The binder covers a largely hydrophobic surface on its target, the Phage-Barnase-EndoU-ColicinE5/D-RelE like nuclease 3 domain-containing protein from Eubacteriales. The surface takes in a short helical stretch, the face of the neighbouring strands and one exposed strand edge. Every structure and binding effect described here is a prediction from computation, not a measurement.

Target sequence: MKYIDYVPDIIESPDYVGINPNEDGTESVELIKRYRDNILVGIKLDEENGYLYVSTMHDIQEGKINRRLHSGRIKEFSVDTKENK

Starting design, a 93-residue minibinder: DLLLEKFKLLQEIFKVLKIKKEDFDPSGNINSKKKEKLYKFVKKNPKKFKKNFIFKLTFKYDKDKALILGIRIFKDENGKIIVFIYLEISKSN

Computed backbone of the complex, before any changes:
Amino acid sequence: MKYIDYVPDIIESPDYVGINPNEDGTESVELIKRYRDNILVGIKLDEENGYLYVSTMHDIQEGKINRRLHSGRIKEFSVDTKENK
Amino acid sequence: DLLLEKFKLLQEIFKVLKIKKEDFDPSGNINSKKKEKLYKFVKKNPKKFKKNFIFKLTFKYDKDKALILGIRIFKDENGKIIVFIYLEISKSN
Repeated sequence: MKYIDYVPDIIESPDYVGINPNEDGTESVELIKRYRDNILVGIKLDEENGYLYVSTMHDIQEGKINRRLHSGRIKEFSVDTKENK
Repeated sequence: DLLLEKFKLLQEIFKVLKIKKEDFDPSGNINSKKKEKLYKFVKKNPKKFKKNFIFKLTFKYDKDKALILGIRIFKDENGKIIVFIYLEISKSN
């Protein structure tokens, strides 16, 4: 259960956050946090049933993080910046 | 924007709870002190909890096993706030 102890920490204080569309028109919150491995957590809202759920969780390569950061798909997480948006 | 609103609330809930695996008893129920902390947070923030809040993590870590972490916050028919926080292991086969 390698990732279960990380999920609360990732949700509380991710290093990067983005909101990204899926193919079906829904959106996901992407959370990325750097540990020894870089871990991505995706969160979706099931609007029909009214609940949040973790839709994906896996490692992510550094190059992919940098590309997403450069393109603006994700941004560095900041309490002050996040509250303005 | 509803997704972002609920995600921000989820972040606040986890910050209040500081969940650790040791916080759950063998039946998967969170200890009463953490449950009380969440209950107090909900009472102090009624505007954020006008609608039910439900969060679910299902994490498959073996071919036939899954870990389920759930948080449910709702009001009963009398307007009383009910808080459930649970951790369980289920077989998905």

The binder's first helix lies across target V29, L31, I43, L45 and L52 and continues past target P8, I11 and E12. Its first strand pairs with the exposed edge through backbone hydrogen bonds to target L52 and V54. Each mutant is made from the best design so far and compared with it.

## Mutant 1: K21L

It would seem that K21L leaves predicted affinity for the target about where it was. The binder's loop lysine only grazes target M1 and D5, and leucine only grazes D5. Binder L57 gains contact with target I4, to no evident benefit. The edit is not kept.

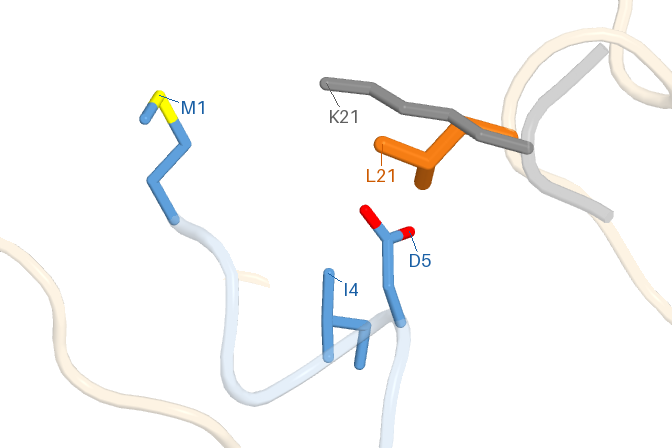
K21L beside target M1, I4 and D5, with the old side chain gray, the new one orange and target residues blue. Throughout, dashed lines are the polar contacts of just the one model drawn; the text counts only contacts that most of the models share.

## Mutant 2: F14L

The F14L change is roughly neutral for modelled binding. In the binder's first helix, phenylalanine rests on target P8, I11 and E12. The smaller leucine gives up E12, while binder F55 comes to touch target I11. The aromatic ring appears dispensable, but leucine offers no advantage and is set aside.

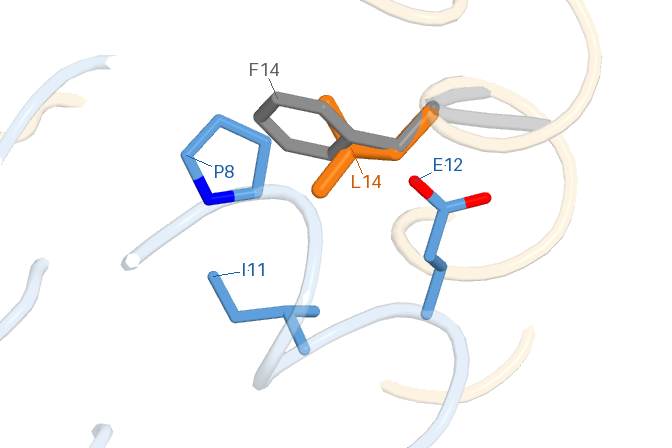
F14L with target P8, I11 and E12.

## Mutant 3: F14M

Once F14M is in the sequence, affinity is expected to be higher. Methionine covers target P8 and I11 and lets binder F55 reach target I11, as leucine does. In addition, binder I19 now settles against target P8. A flexible, unbranched hydrophobic chain may let its neighbours close more snugly around the target helix. This becomes the best design so far.

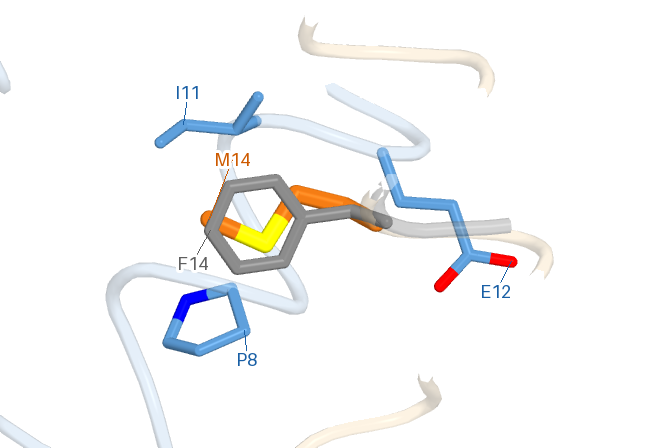
F14M with target P8, I11 and E12.

## Mutant 4: K21L

Introducing K21L alongside M14 is predicted to leave binding intact. Here the lysine lies against target M1, and a backbone hydrogen bond links it to target D5. Leucine simply leans on D5, and binder L57 again picks up target I4. The exchanges seem to cancel, and lysine stays.

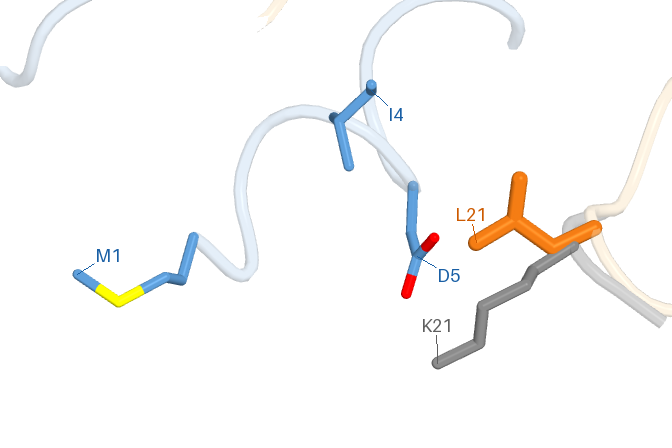
K21L with target M1, I4 and D5.

## Mutant 5: F59Q

F59Q would seem to leave computed affinity higher. Both residues sit against target Y3, in the loop after the binder's first strand, so the contacts do not explain the gain. A bulky phenyl ring may be awkward at this edge of the interface. F59Q is carried forward.

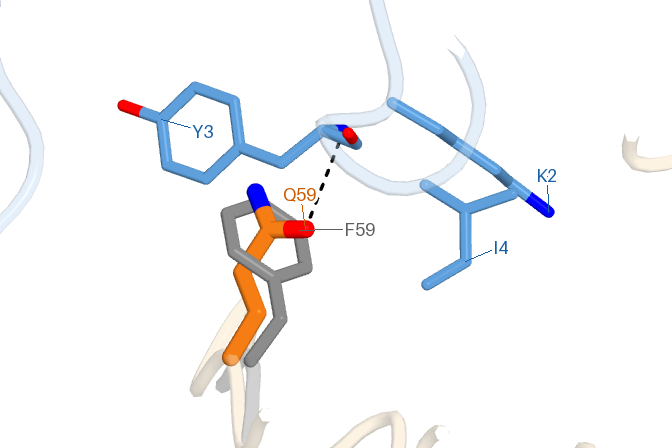
F59Q with target K2, Y3 and I4.

## Mutant 6: M14Q

The M14Q change hurts predicted binding. Methionine in this model spans target P8, I11 and E12, whereas glutamine retains only P8. Binder I19 loses target P8, and binder F53 loses target L52. Binder F55 trades target I11 for Y53. Glutamine is close to methionine in length, so its polar amide is the likely misfit on this hydrophobic patch. Methionine stays.

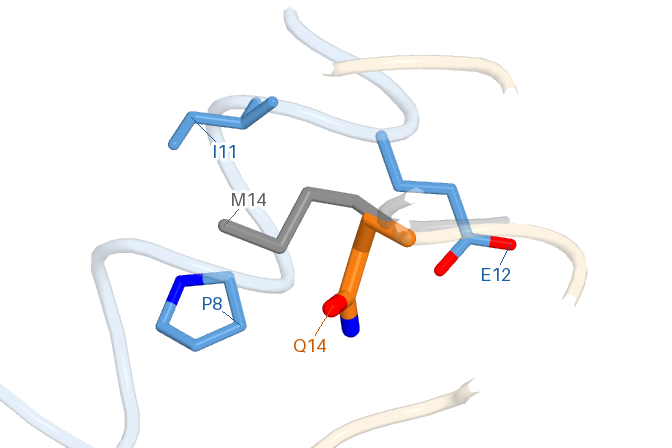
M14Q with target P8, I11 and E12.

## Mutant 7: I54K

With I54K in the sequence, modelled affinity is essentially unchanged. Like isoleucine, lysine lies on target Y51 and keeps the strand's backbone hydrogen bonding to target L52. Its methylene groups can presumably stand in for isoleucine against the ring in this design. The edit is not adopted.

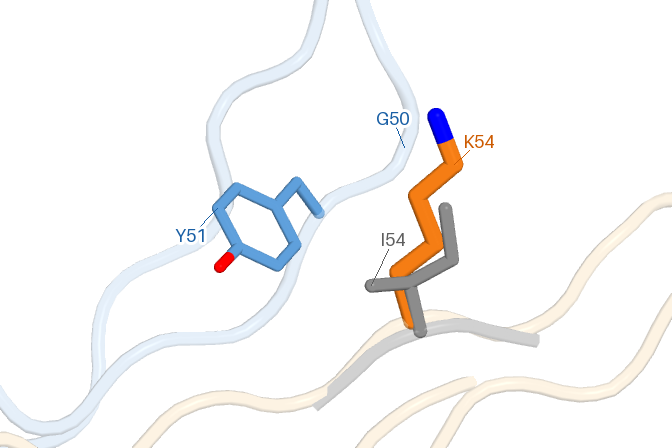
I54K with target G50 and Y51.

## Mutant 8: L3F and M14F

Introducing L3F and M14F together is expected to lower binding. Binder L3 fits among target E27, S28, V29, K44 and L45, and phenylalanine extends that reach to I43 and L52. At binder position 14, phenylalanine keeps target P8 and I11 but not E12, and binder I19 comes away from P8. Added contacts, including a hydrogen bond from binder Q59 to the backbone of target M1, do not compensate. Undoing F14M could account for the loss, so the effect of L3F alone is unknown. Both edits are dropped.

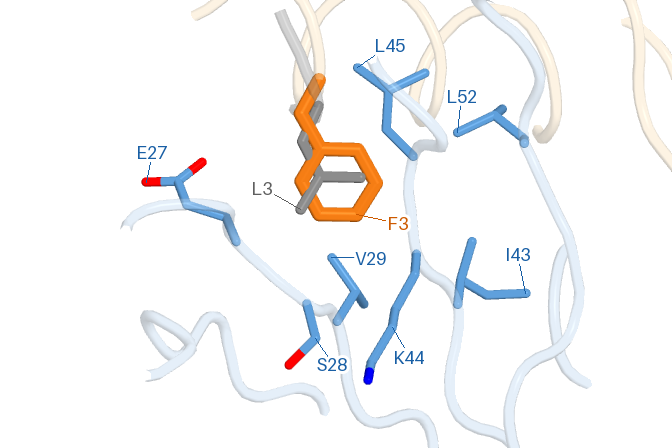
L3F with target E27, S28, V29, I43, K44, L45 and L52.

## Mutant 9: Q59V

It appears that Q59V leaves predicted affinity much where it was. Valine keeps the contact with target Y3 and adds target M57. Since a small hydrophobic residue does as well as glutamine, the earlier gain probably owes more to removing phenylalanine than to adding polarity. Glutamine is retained.

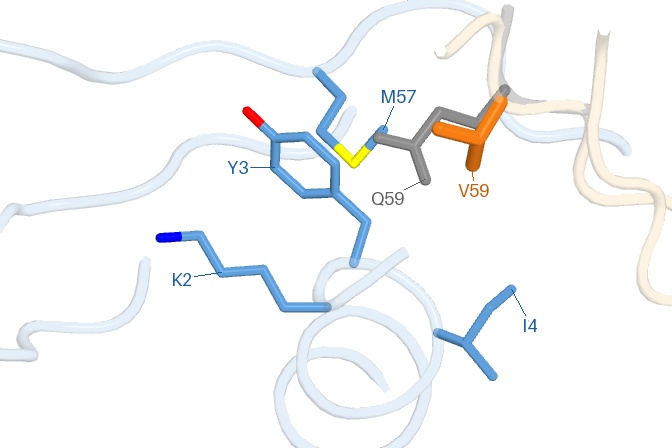
Q59V with target K2, Y3, I4 and M57.

## Mutant 10: Q11I

The Q11I change hurts computed binding. Binder Q11, in the first helix, lies against target I11 and hydrogen bonds to its backbone. Isoleucine has no polar group to offer and touches target F77 instead. Leaving that backbone without its partner is the probable cost, and glutamine stays.

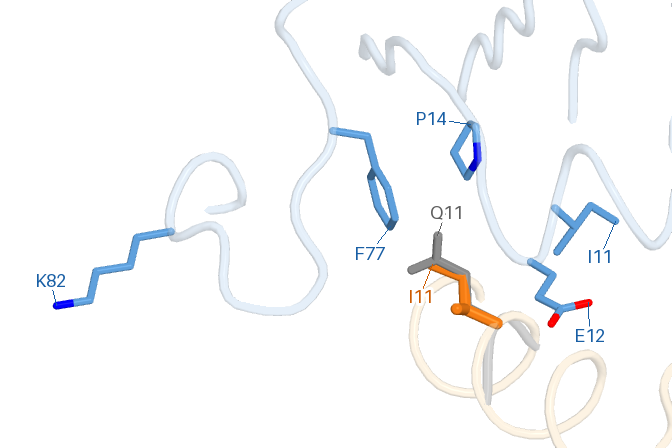
Binder edit Q11I with target I11, E12, P14, F77 and K82.

## Mutant 11: D1S and V42A

Once D1S and V42A are in the sequence, affinity is predicted to be higher. Aspartate at the binder's N terminus only brushes target E27, a like charge, whereas serine hydrogen bonds to it. Binder position 42, in the second helix, makes no lasting target contact as valine or alanine. Elsewhere, binder I19 and K21 gain target I4, and binder L57 gains target Y3. Relief of charge repulsion is plausible, but neither edit is tested alone. The pair is carried forward.

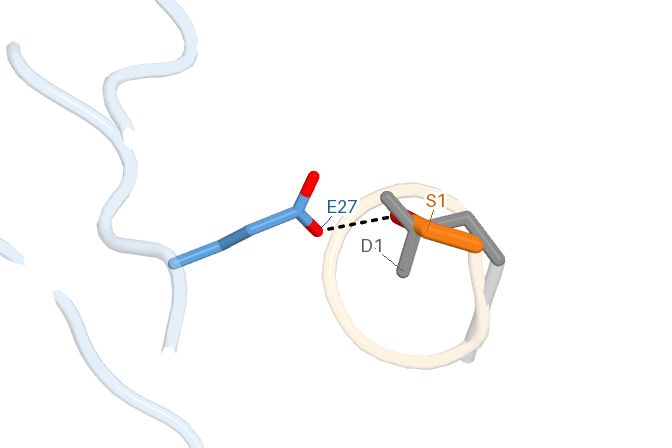
D1S with target E27.

## Mutant 12: I54K

Introducing I54K into this design sharply lowers modelled binding. The binder shifts on the target, and position 54 loses both target Y51 and its backbone pairing with target L52. Binder I19 and K21 also leave the target helix. Why an edit tolerated earlier fails after D1S and V42A is unclear from the contacts, but tolerance evidently need not transfer between designs. Isoleucine stays.

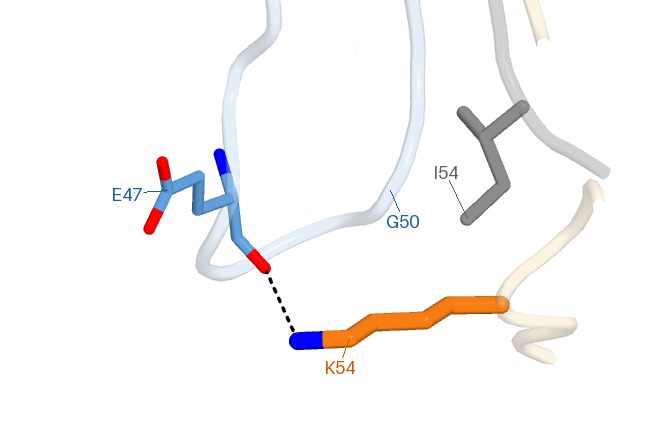
I54K with target E47 and G50, the two binders superimposed.

## Mutant 13: F55P

It would seem that F55P leaves predicted affinity far lower. Binder F55 projects from the pairing strand onto target I11, L52 and V54. Proline only skims target N49 and G50, and the binder is displaced, with its I19 no longer on target I4 and P8. Proline removes the large side chain and bends the backbone in a way that suits strands poorly; either could be responsible. The edit is discarded.

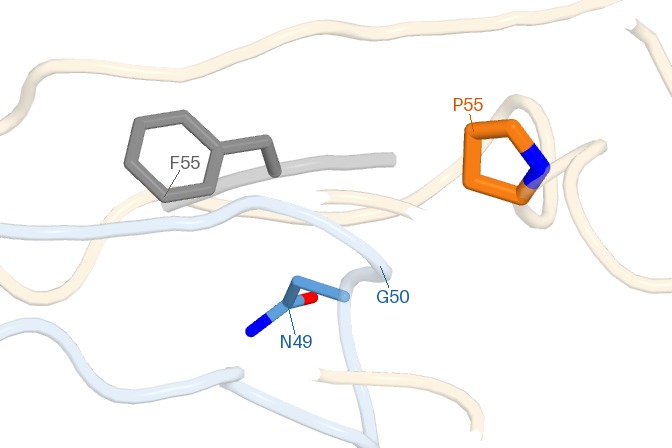
F55P with target N49 and G50, the two binders superimposed.

## Mutant 14: L10I

The L10I change severely hurts predicted binding. Leucine in the binder's first helix bridges target I11 and L52. With isoleucine no reliable placement of the binder emerges, so there are no new contacts to interpret. The two residues are isomers, but isoleucine branches next to the backbone, which may spoil a close fit and is less favorable in a helix. Leucine is kept.

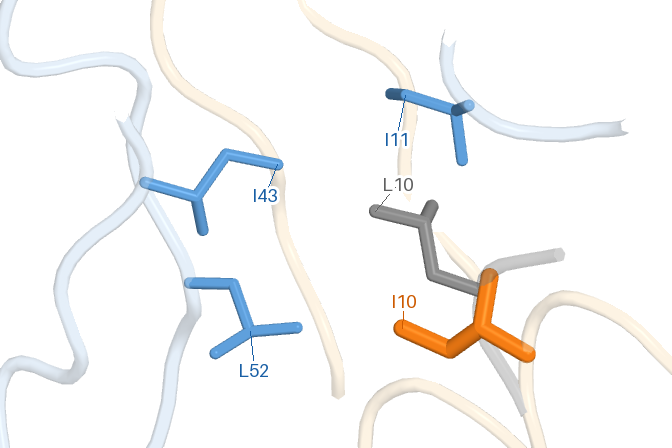
L10I with target I11, I43 and L52.

## Mutant 15: I19G

With I19G in the sequence, affinity is expected to be much lower. Binder I19 reaches from its loop onto target I4 and P8, while glycine merely passes near target P8, D9 and E12. The binder moves, its K21 leaving target I4 and its L57 and Q59 leaving target Y3. Glycine probably both removes a hydrophobic anchor and loosens the loop. The edit is not kept.

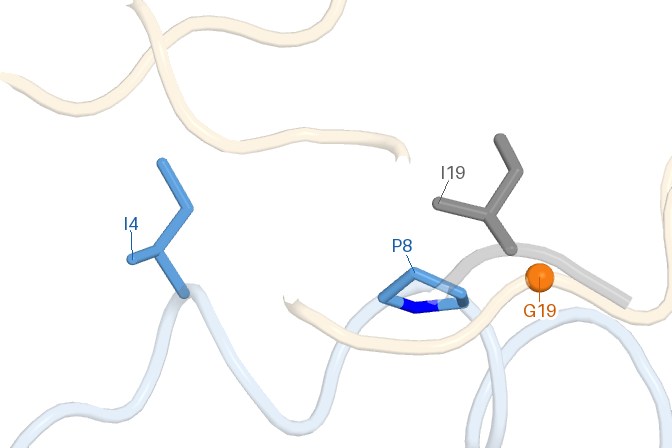
Binder edit I19G with target I4 and P8.

## Mutant 16: K21L and I54K

Introducing K21L with I54K greatly lowers computed binding. Binder position 21 moves from target I4 to D5 and P8, and position 54 again loses target Y51 and L52. In the altered arrangement, binder F7 leaves target I43 and binder I19 leaves the target helix. I54K alone causes a large loss in this design, so the share due to K21L is uncertain. Neither is retained.

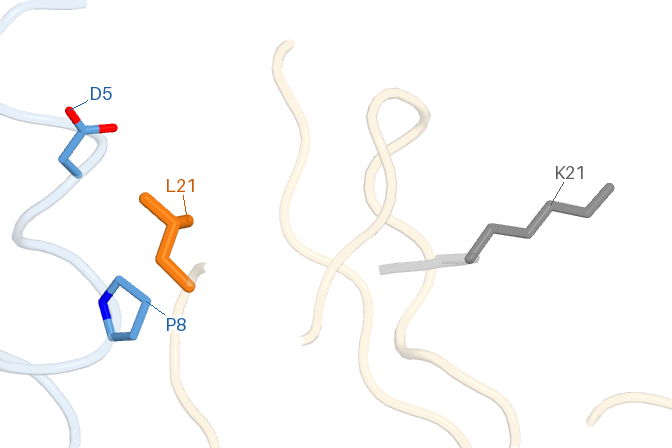
K21L with target D5 and P8, the two binders superimposed.

## Mutant 17: K21L and F74Y

K21L with F74Y would seem to leave modelled affinity far lower. Leucine again sits on target D5 and P8 instead of I4. Binder position 74, in the second strand, has no persistent target contact with either ring. The binder reseats, bringing its I81 onto target I4 and M57 and its V83 onto target V54, but pulling its I19 and F53 away. Either edit could contribute, and both are dropped.

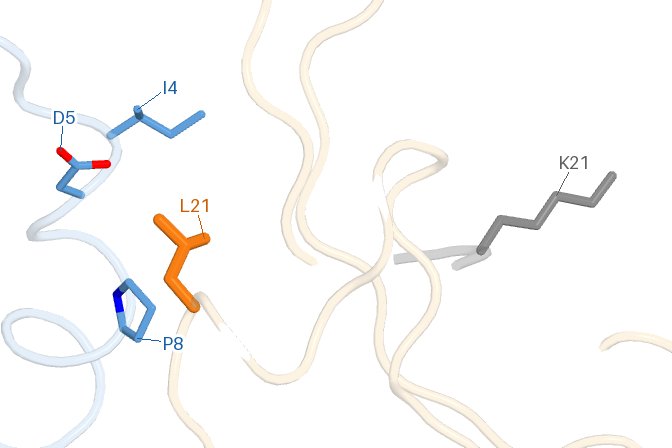
K21L with target I4, D5 and P8, the two binders superimposed.

## Mutant 18: K21I

The K21I change badly hurts predicted binding. Isoleucine keeps lysine's contact with target I4 and adds D5, yet the binder changes position. Binder I19 loses target I4 and P8, and binder F53 loses target L52. In this design, a branched hydrophobic residue at 21 may compete with binder I19 for the target helix, although leucine is harmless in earlier designs. Lysine stays.

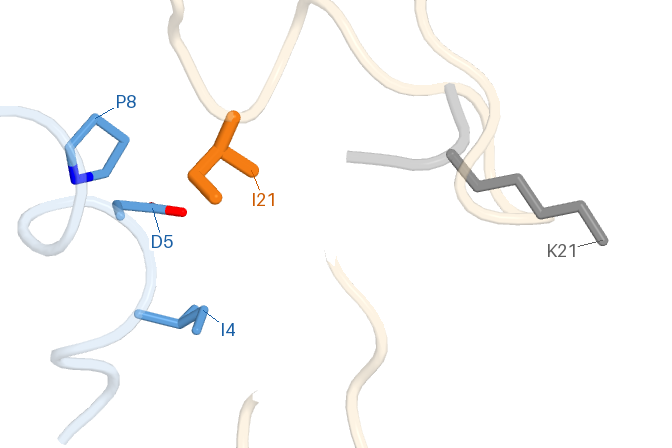
K21I with target I4, D5 and P8, the two binders superimposed.

## Mutant 19: M14R

Once M14R is in the sequence, expected affinity is much lower. Methionine covers target P8, I11 and E12, while arginine yields no dependable model of the complex. Although E12 offers an opposite charge, a large charged group probably fits poorly over P8 and I11, in keeping with the loss for glutamine. The edit is discarded.

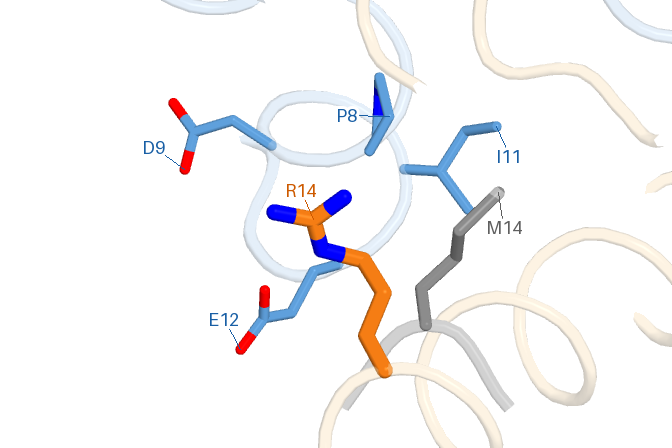
M14R with target P8, D9, I11 and E12, the two binders superimposed.

## The resulting design

The best design overall is mutant 11, which carries D1S, F14M, V42A and F59Q. It is predicted to bind far better than the starting design, with a confidently modelled interface.

Final sequence: SLLLEKFKLLQEIMKVLKIKKEDFDPSGNINSKKKEKLYKFAKKNPKKFKKNFIFKLTQKYDKDKALILGIRIFKDENGKIIVFIYLEISKSN

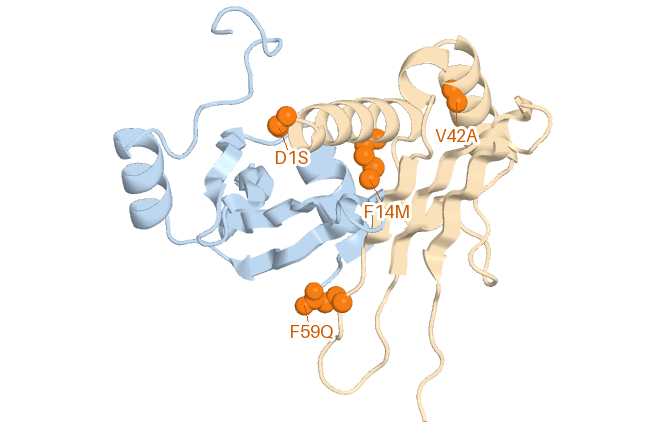
The final complex, with the target pale blue, the binder pale orange and side chains that differ from the start as orange spheres.

## What the target wants

The predictions favor closely fitted hydrophobic side chains around target I4, P8, I11 and L52. On the binder, that means leucine at 10, isoleucine at 19, phenylalanine at 55 and methionine at 14, where it outperforms both leucine and phenylalanine. Binder L3 and F7 cover the adjoining strand face, though neither is tested alone. The strand at binder positions 54 to 56 should keep its backbone pairing with target L52 and V54, and isoleucine is the safer choice against target Y51.

Polar residues are favored where they have a partner. Binder Q11 hydrogen bonds to the backbone of target I11, binder K18 forms an untested salt bridge with target E12, and binder S1 meets target E27, with its benefit seen only alongside V42A. Beside target Y3, glutamine or valine suits binder position 59, where phenylalanine does less well.

The models argue against polar or charged residues at binder position 14, isoleucine at 10 or 11, glycine at 19 and proline at 55. In the final design they also disfavor lysine at 54 and branched hydrophobic replacements for K21, so an edit that looks harmless in one design needs checking again in the next.